The starting design is a 64-residue helical minibinder that lays its first helix against a largely helical surface of its target, a VapC family toxin of a type II toxin-antitoxin system from the Terrabacteria group. All structures and binding effects here are computed rather than measured, and they may be mistaken.

Target sequence: MSKWVLDASALLVLLNREPGSDKVEEALAKGASVTAVNLSEVVAKLNDAGMPEQAIRQALGALPMTVVDFDEDLAYRAGLLRQATRGAGLSLGDRACLALAQRTGVAALTADRGWTTLKVNVSVRAVR

Starting binder sequence: EKEKRVLIYLKLIFAEYIAFAQNGKAKEFEPIAEKLLRKVAKRKGVDFEDVKRRYEEKVREYEQ

Backbone model:
Amino acid sequence: MSKWVLDASALLVLLNREPGSDKVEEALAKGASVTAVNLSEVVAKLNDAGMPEQAIRQALGALPMTVVDFDEDLAYRAGLLRQATRGAGLSLGDRACLALAQRTGVAALTADRGWTTLKVNVSVRAVR
Amino acid sequence: EKEKRVLIYLKLIFAEYIAFAQNGKAKEFEPIAEKLLRKVAKRKGVDFEDVKRRYEEKVREYEQ
């Protein structure tokens, strides 16, 4: 059973070896999920940085995480979170991460400290 | 458990090797890989020569 839901920024902390990577590594070892939306954001960022597809697949395939489809249920949850997160500037991907965390009852792990002040019924931890 | 965490980093270093190799820069990555492998060995308390050997085996398999 997953204990964490990761957003794209948390994954990039590990992939780029930034401060906080130990916390992301620990979350992966304890059981982590990521939405397909957030996965797509990471793929785009790595590709923009010059990483070819084969290397991207190798890097992301190395991570012991469950990729969760962005289904109709998550679409409703993410859409309904927009009003509660108004003013924070959260993307669809950010709300997809929070929606999955909400559905599963586990904490979201992010590199965006601004999430820790959100007035949502989701536990949030910052990687650094 | 320590082994699972070491494997994550070995596979990530190998992924970076693939990116360099596909750009024709495999030799340029060699000193970078060594530094990363030493860092993994030190932080995880495992033998550097063992992790280096395991990484190099992955590279040899890829280059076949």

Along helix 1, the binder's Arg5 and Tyr9 engage target Glu25, while Ile8, Leu12 and Ala15 cover a mostly nonpolar patch that includes target Leu14, Ala59, Leu63 and Pro64. Farther on, binder Glu16 pairs with target Arg17, and binder Ile18 and Gln22 meet target Gln54. Helix 2 adds contacts through Leu36 and Lys44.

Every substitution is made in the binder, on the best design so far, called the incumbent.

## Variant 1: position 4

Is there any binding penalty from Lys4→Ile?

Prediction: None, and no bonus either. Lys4, early in helix 1, has no lasting contact with the target, and isoleucine only grazes target Pro64. The added nonpolar surface apparently finds little to cover. The starting design remains the incumbent.

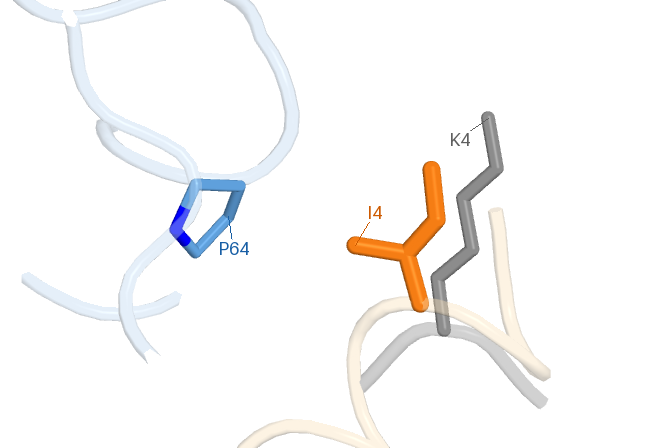
Lys4→Ile beside target Pro64, with the old side chain in gray, the new one in orange and target residues in blue. Throughout, dashed lines are the polar contacts of just the one model drawn; only those that persist from model to model count as bonds in the text.

## Variant 2: positions 11 and 22

Is a variant with Lys11→Asp and Gln22→Met worth synthesizing for tighter binding?

Prediction: No, it probably binds far worse. In the incumbent's first helix, Lys11 rests against target Ala62, while Gln22 touches target Pro52 and hydrogen-bonds to Gln54. Aspartate reverses a charge, and methionine lacks glutamine's hydrogen-bonding amide. The variant cannot be placed reliably on the target, so neither change can be singled out, and both are dropped.

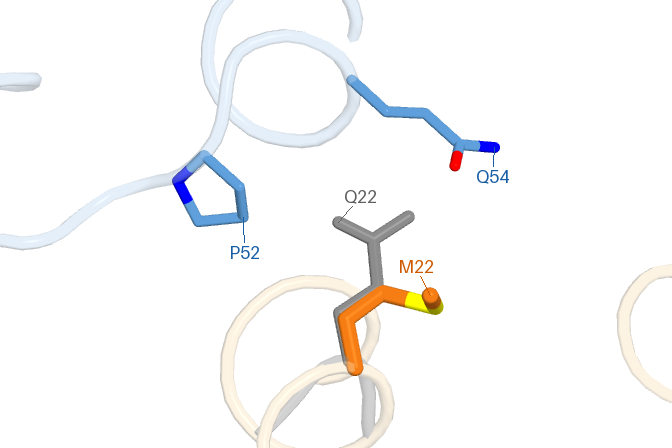
Gln22→Met near target Pro52 and Gln54, with the variant laid onto the incumbent's pose.

## Variant 3: positions 16 and 44

Where does Glu16→Asp with Lys44→Tyr belong: stronger binder, weaker binder or no change?

Prediction: No change. Aspartate, though shorter, keeps the salt bridge from helix 1 to target Arg17. On helix 2, tyrosine replaces lysine's salt bridge to target Glu25 with a hydrogen bond. Both target residues still have a partner, which may explain the tie. The incumbent stays.

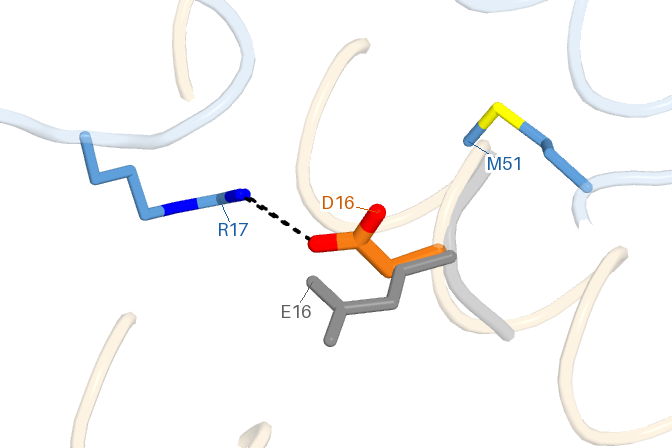
Glu16→Asp with target Arg17 and Met51.

## Variant 4: positions 19 and 36

Is Ala19→Leu with Leu36→Met positive, negative or null for affinity?

Prediction: Strongly negative, most likely. Ala19 in helix 1 lightly brushes target Met51, Pro52 and Ala55, and Leu36 in helix 2 lies against target Arg17. No dependable binding position emerges for the variant. Leucine may be too bulky for the space at 19, although the more flexible methionine at 36 could also contribute. Neither is kept.

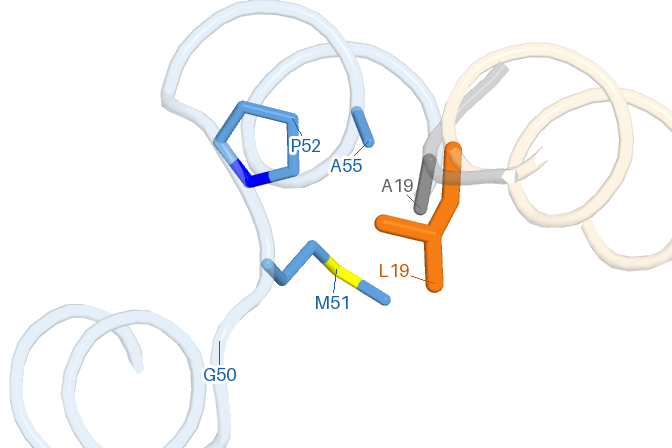
Ala19→Leu among target Gly50, Met51, Pro52 and Ala55.

## Variant 5: positions 13 and 44

What would you expect from testing Ile13→Lys with Lys44→Tyr against the target?

Prediction: Expect much weaker binding. Ile13 in helix 1 makes no consistent target contact, but lysine there brings a positive charge close to target Arg17. Tyr44 again trades the salt bridge to target Glu25 for a hydrogen bond. Since that trade is tolerated in variant 3, suspicion falls on Lys13, perhaps through charge repulsion. The pair is discarded.

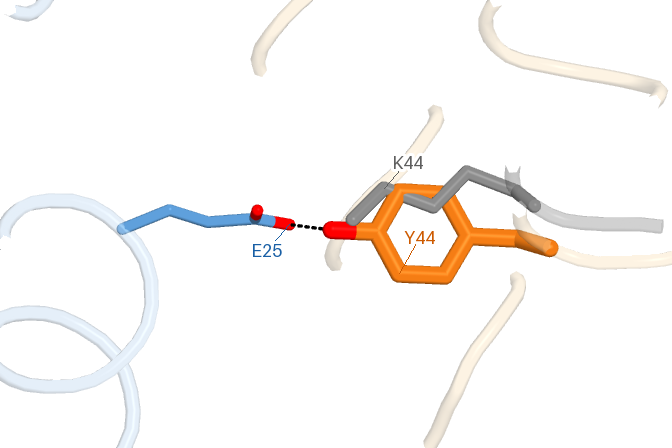
Lys44→Tyr beside target Glu25.

## Variant 6: position 18

Does Ile18→Val bring stronger binding than the incumbent's?

Prediction: No, binding weakens. Ile18, late in helix 1, spans target Gln54, Ala55 and Gln58. Valine, one carbon smaller, keeps the first two contacts but loses Gln58. Both side chains are branched and nonpolar, so reach seems to be what matters. Isoleucine stays.

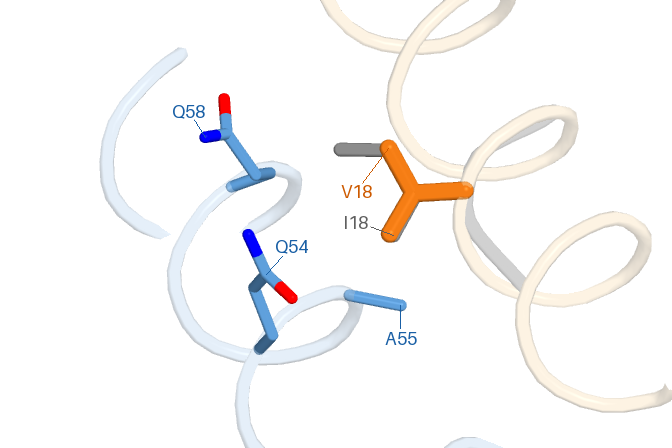
Ile18→Val against target Gln54, Ala55 and Gln58.

## Variant 7: position 15

Does Ala15→Asn carry any binding penalty?

Prediction: Yes, a large one. Alanine's methyl group sits against target Gln58 and Ala59, in the middle of the binding face. With asparagine, the binder has no trustworthy placement. A plausible reading is that the helices approach too closely here to admit a larger, polar group. Alanine is retained.

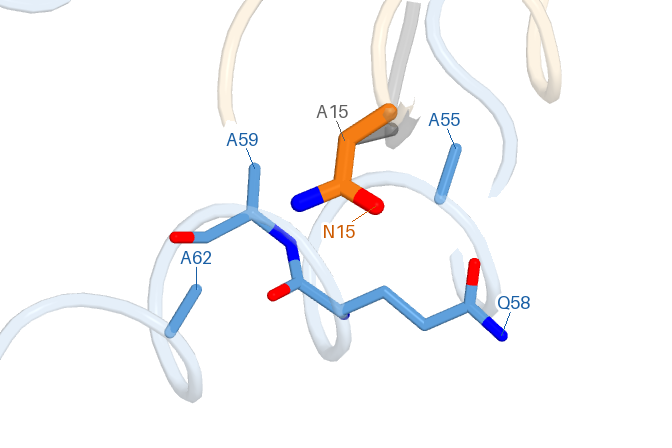
Ala15→Asn among target Ala55, Gln58, Ala59 and Ala62.

## Variant 8: positions 18 and 44

If tighter binding is the goal, is Ile18→Arg with Lys44→Asn worth making?

Prediction: No, it probably binds much more weakly. A long, charged side chain replaces the isoleucine that fits against target Gln54, Ala55 and Gln58. Meanwhile, neutral asparagine cannot reproduce lysine's salt bridge to target Glu25. Either could hurt, and the modelled complex is too uncertain to show new contacts. The incumbent stands.

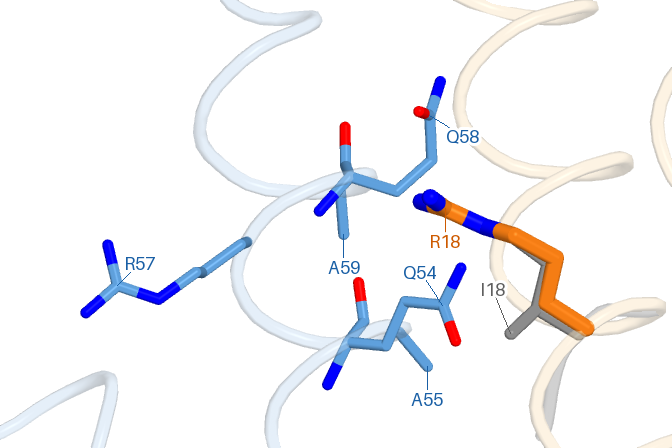
Ile18→Arg near target Gln54, Ala55, Arg57 and Gln58, with the variant laid onto the incumbent's pose.

## Variant 9: positions 12 and 15

Which bin fits Leu12→Phe with Ala15→Tyr: stronger binder, weaker binder or no change?

Prediction: Weaker binder, by a wide margin. Binder Leu12 nestles among target Leu14, Ala59 and Leu63, and Ala15, one turn along, meets target Gln58 and Ala59. With aromatic rings at both positions, no convincing docked arrangement appears. Overcrowding is a reasonable guess, since even a nonpolar patch has limited room, but each ring's share is unknown. Neither is carried forward.

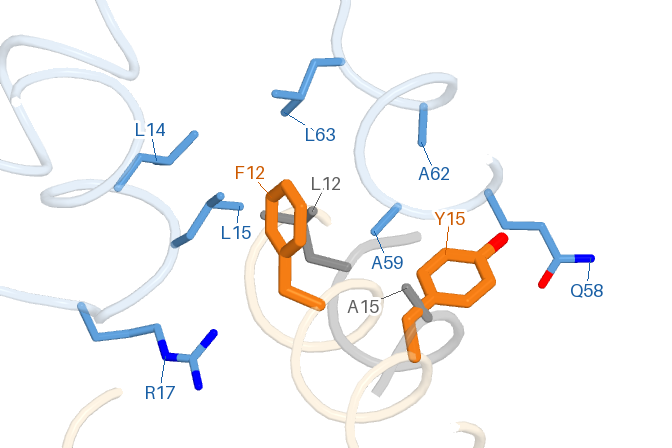
Leu12→Phe and Ala15→Tyr with target residues including Leu14, Gln58, Ala59 and Leu63.

## Variant 10: position 22

How does Gln22→Phe rate for affinity: positive, negative or null?

Prediction: Negative, most likely. The ring keeps contact with target Pro52 and adds Met51, but gives up the hydrogen bond to Gln54, and the binder shifts. Binder Ile8 and Tyr9 now reach target Ala29, and Leu12 reaches target Glu25. In exchange, Tyr9 loses its contact with target Leu14 and its hydrogen bond to Glu25, and binder Arg5 stops packing against that glutamate. Glutamine may help hold the whole helix in register, and it stays.

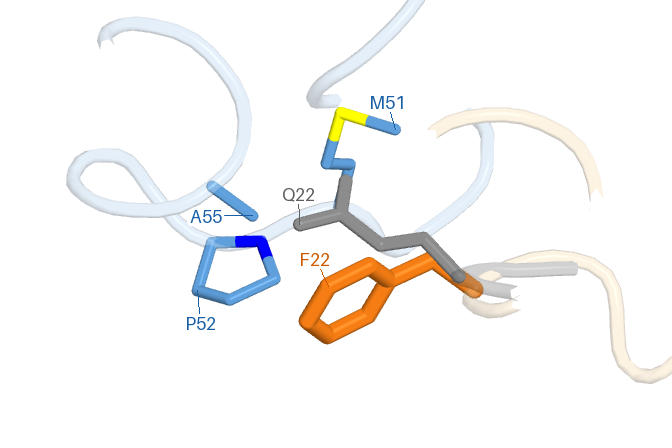
Gln22→Phe near target Met51, Pro52 and Ala55, with the old binder laid onto the new pose.

## Variant 11: positions 9 and 17

What should happen to binding with Tyr9→Arg and Tyr17→Phe?

Prediction: Expect much stronger binding, probably. Tyr9 touches target Leu14 and Glu25 and hydrogen-bonds to the latter. Arginine gives up Leu14 but still lies along Glu25, forms salt bridges with target Asp22 and Glu25, and hydrogen-bonds to Ser21. Nearby, binder Lys4 and Arg5 gain contact with target Ala29, and Arg5 hydrogen-bonds to the backbone of target Asp22.

Position 17, also in helix 1, has no stable target contact before or after. The match between positive arginine and an acidic patch is therefore the likelier explanation, though it is not tested alone. This variant becomes the incumbent, with both substitutions.

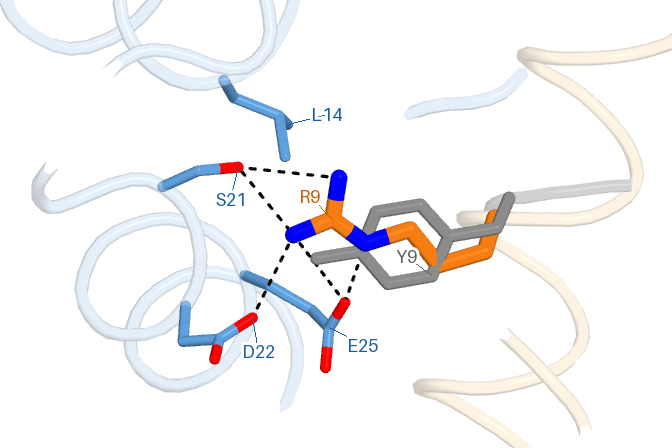
Tyr9→Arg with target Leu14, Ser21, Asp22 and Glu25.

## Variant 12: positions 12 and 43

Does Leu12→Ile with Arg43→Lys bind more strongly than the new incumbent?

Prediction: Yes, stronger binding results. Isoleucine is the same size as leucine but branches nearer the backbone. It keeps target Leu14 and exchanges Ala59 and Leu63 for Leu15. On helix 2, Lys43 forms a salt bridge with target Asp22, where arginine had no regular partner. Binder Arg9 also comes near the like charge of target Arg17, a possible cost. The gain could reflect the altered fit, the salt bridge or both, and both substitutions join the incumbent.

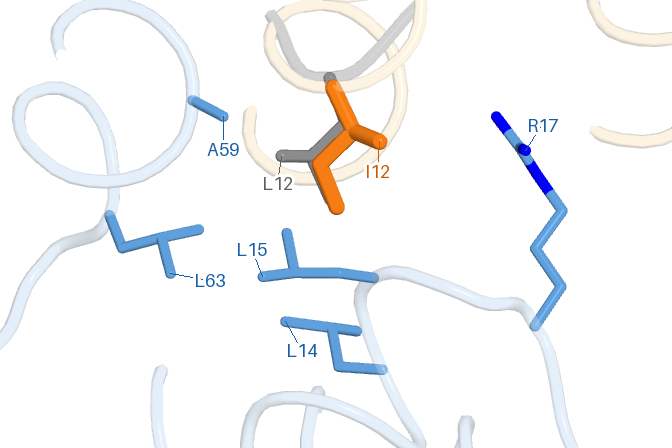
Leu12→Ile among target Leu14, Leu15, Arg17, Ala59 and Leu63.

## Variant 13: positions 18 and 62

Any binding penalty from Ile18→Ser with Tyr62→Met?

Prediction: Yes, a penalty. Serine hydrogen-bonds to target Gln58 but forfeits isoleucine's packing on Gln54, Ala55 and Gln58. On helix 3, methionine loses tyrosine's faint contact with target Gln54. Binder Phe14 also leaves target Gln58, and binder Glu1 approaches the like charge of target Glu26. Lost packing at 18 would agree with variant 6, though Met62 may share responsibility. Neither is kept.

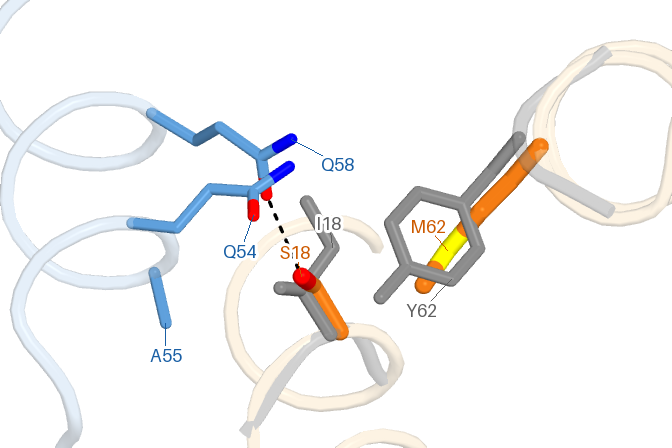
Ile18→Ser and Tyr62→Met with target Gln54, Ala55 and Gln58.

## Variant 14: positions 15 and 22

Would Ala15→Ser with Gln22→Ser be worth synthesizing to tighten binding?

Prediction: No, it probably binds worse. Ser15 stays against target Ala59, hydrogen-bonds to its backbone and trades Gln58 for Leu63. Ser22 touches target Met51 but loses Pro52 and Gln54, including the hydrogen bond. Elsewhere, binder Lys4 and Ala19 lose target Ala29 and Pro52 respectively, while Arg9 is no longer close to target Arg17. The new interactions apparently do not repay the losses, and the incumbent holds.

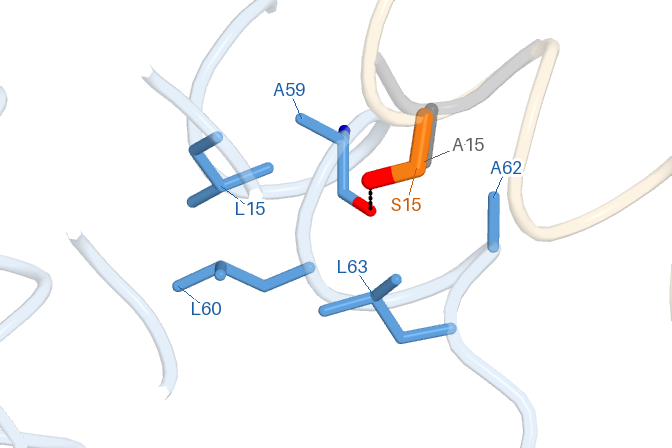
Ala15→Ser near target Leu15, Ala59, Ala62 and Leu63, with the old binder laid onto the new pose.

## Variant 15: position 62

Does Tyr62→His sort as a stronger binder, a weaker binder or no change?

Prediction: No change. From helix 3, either ring only skims target Gln54, so the position seems too peripheral for this swap to matter. Tyrosine stays.

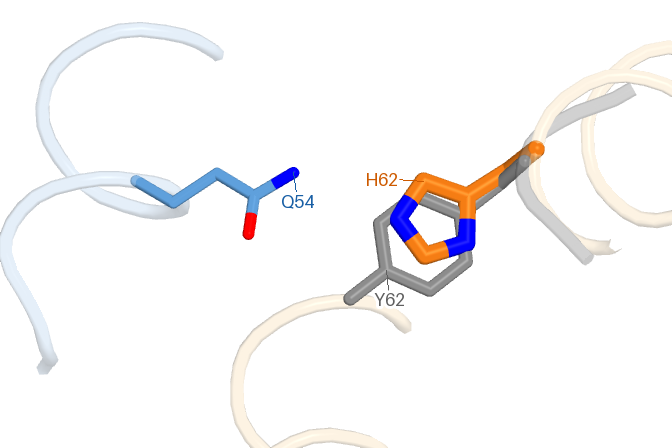
Tyr62→His beside target Gln54.

## Variant 16: position 11

Would you rate Lys11→Gly as positive, negative or null for affinity?

Prediction: Positive, most likely. Removing the side chain sacrifices contact with target Ala62, but the binder's backbone at 11 now hydrogen-bonds to target Gln58, and binder Ile8 gains contact with target Glu25. Glycine usually destabilizes a helix, yet here it may allow a closer fit. Gly11 enters the incumbent.

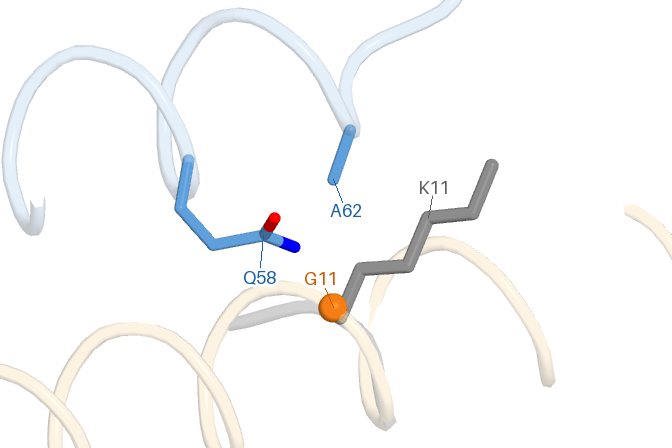
Lys11→Gly with target Gln58 and Ala62.

## Variant 17: position 43

What would you expect if Lys43→Tyr were tested against the target?

Prediction: Expect roughly unchanged binding. Lysine's salt bridge to target Asp22 disappears, and tyrosine finds no lasting contact in its place. That bridge thus seems dispensable, which hints that Ile12 matters more in variant 12. The incumbent keeps lysine.

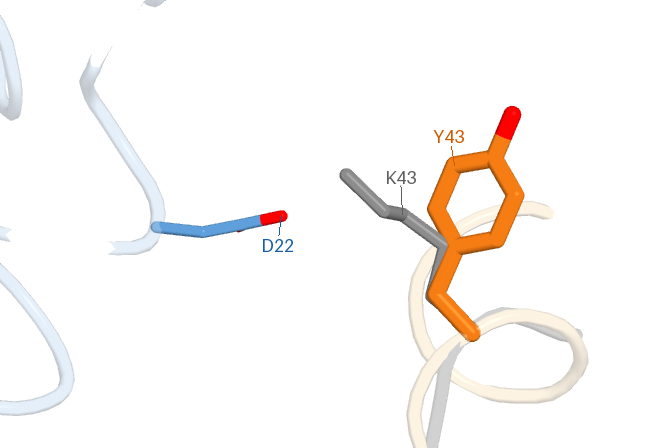
Lys43→Tyr beside target Asp22.

## What the target wants

The best design overall is variant 16, which carries Tyr9→Arg, Lys11→Gly, Leu12→Ile, Tyr17→Phe and Arg43→Lys. It is predicted to bind far better than the starting design, with a confidently modelled interface.

Final binder sequence: EKEKRVLIRLGIIFAEFIAFAQNGKAKEFEPIAEKLLRKVAKKKGVDFEDVKRRYEEKVREYEQ

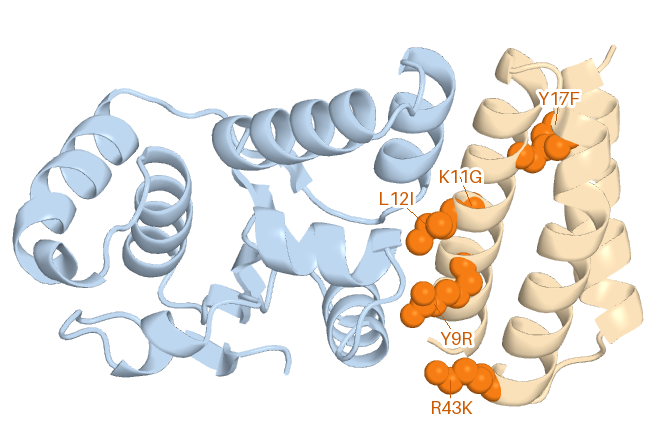
The whole final complex, with the target in pale blue, the binder in pale orange and side chains that differ from the start as orange spheres.

The predictions favor an interface carried by helix 1. At its beginning, they favor positive side chains, Arg5 and Arg9, facing the target's acidic Asp22 and Glu25. In the middle, they favor aliphatic Ile8 and Ile12 around target Leu14, with very small residues, Gly11 and Ala15, opposite target Gln58. Toward its end, they favor the full reach of Ile18 and the hydrogen bond from Gln22 to target Gln54. An acidic residue at 16 pairs with target Arg17, while the salt bridges from binder positions 43 and 44 appear replaceable.

The same predictions argue against a larger residue at 15, a shorter one at 18 and the loss of glutamine at 22. With less certainty, because the evidence comes from paired substitutions, they also discourage extra bulk at 12 or 19, negative charge at 11, and positive charge at 13 or 18.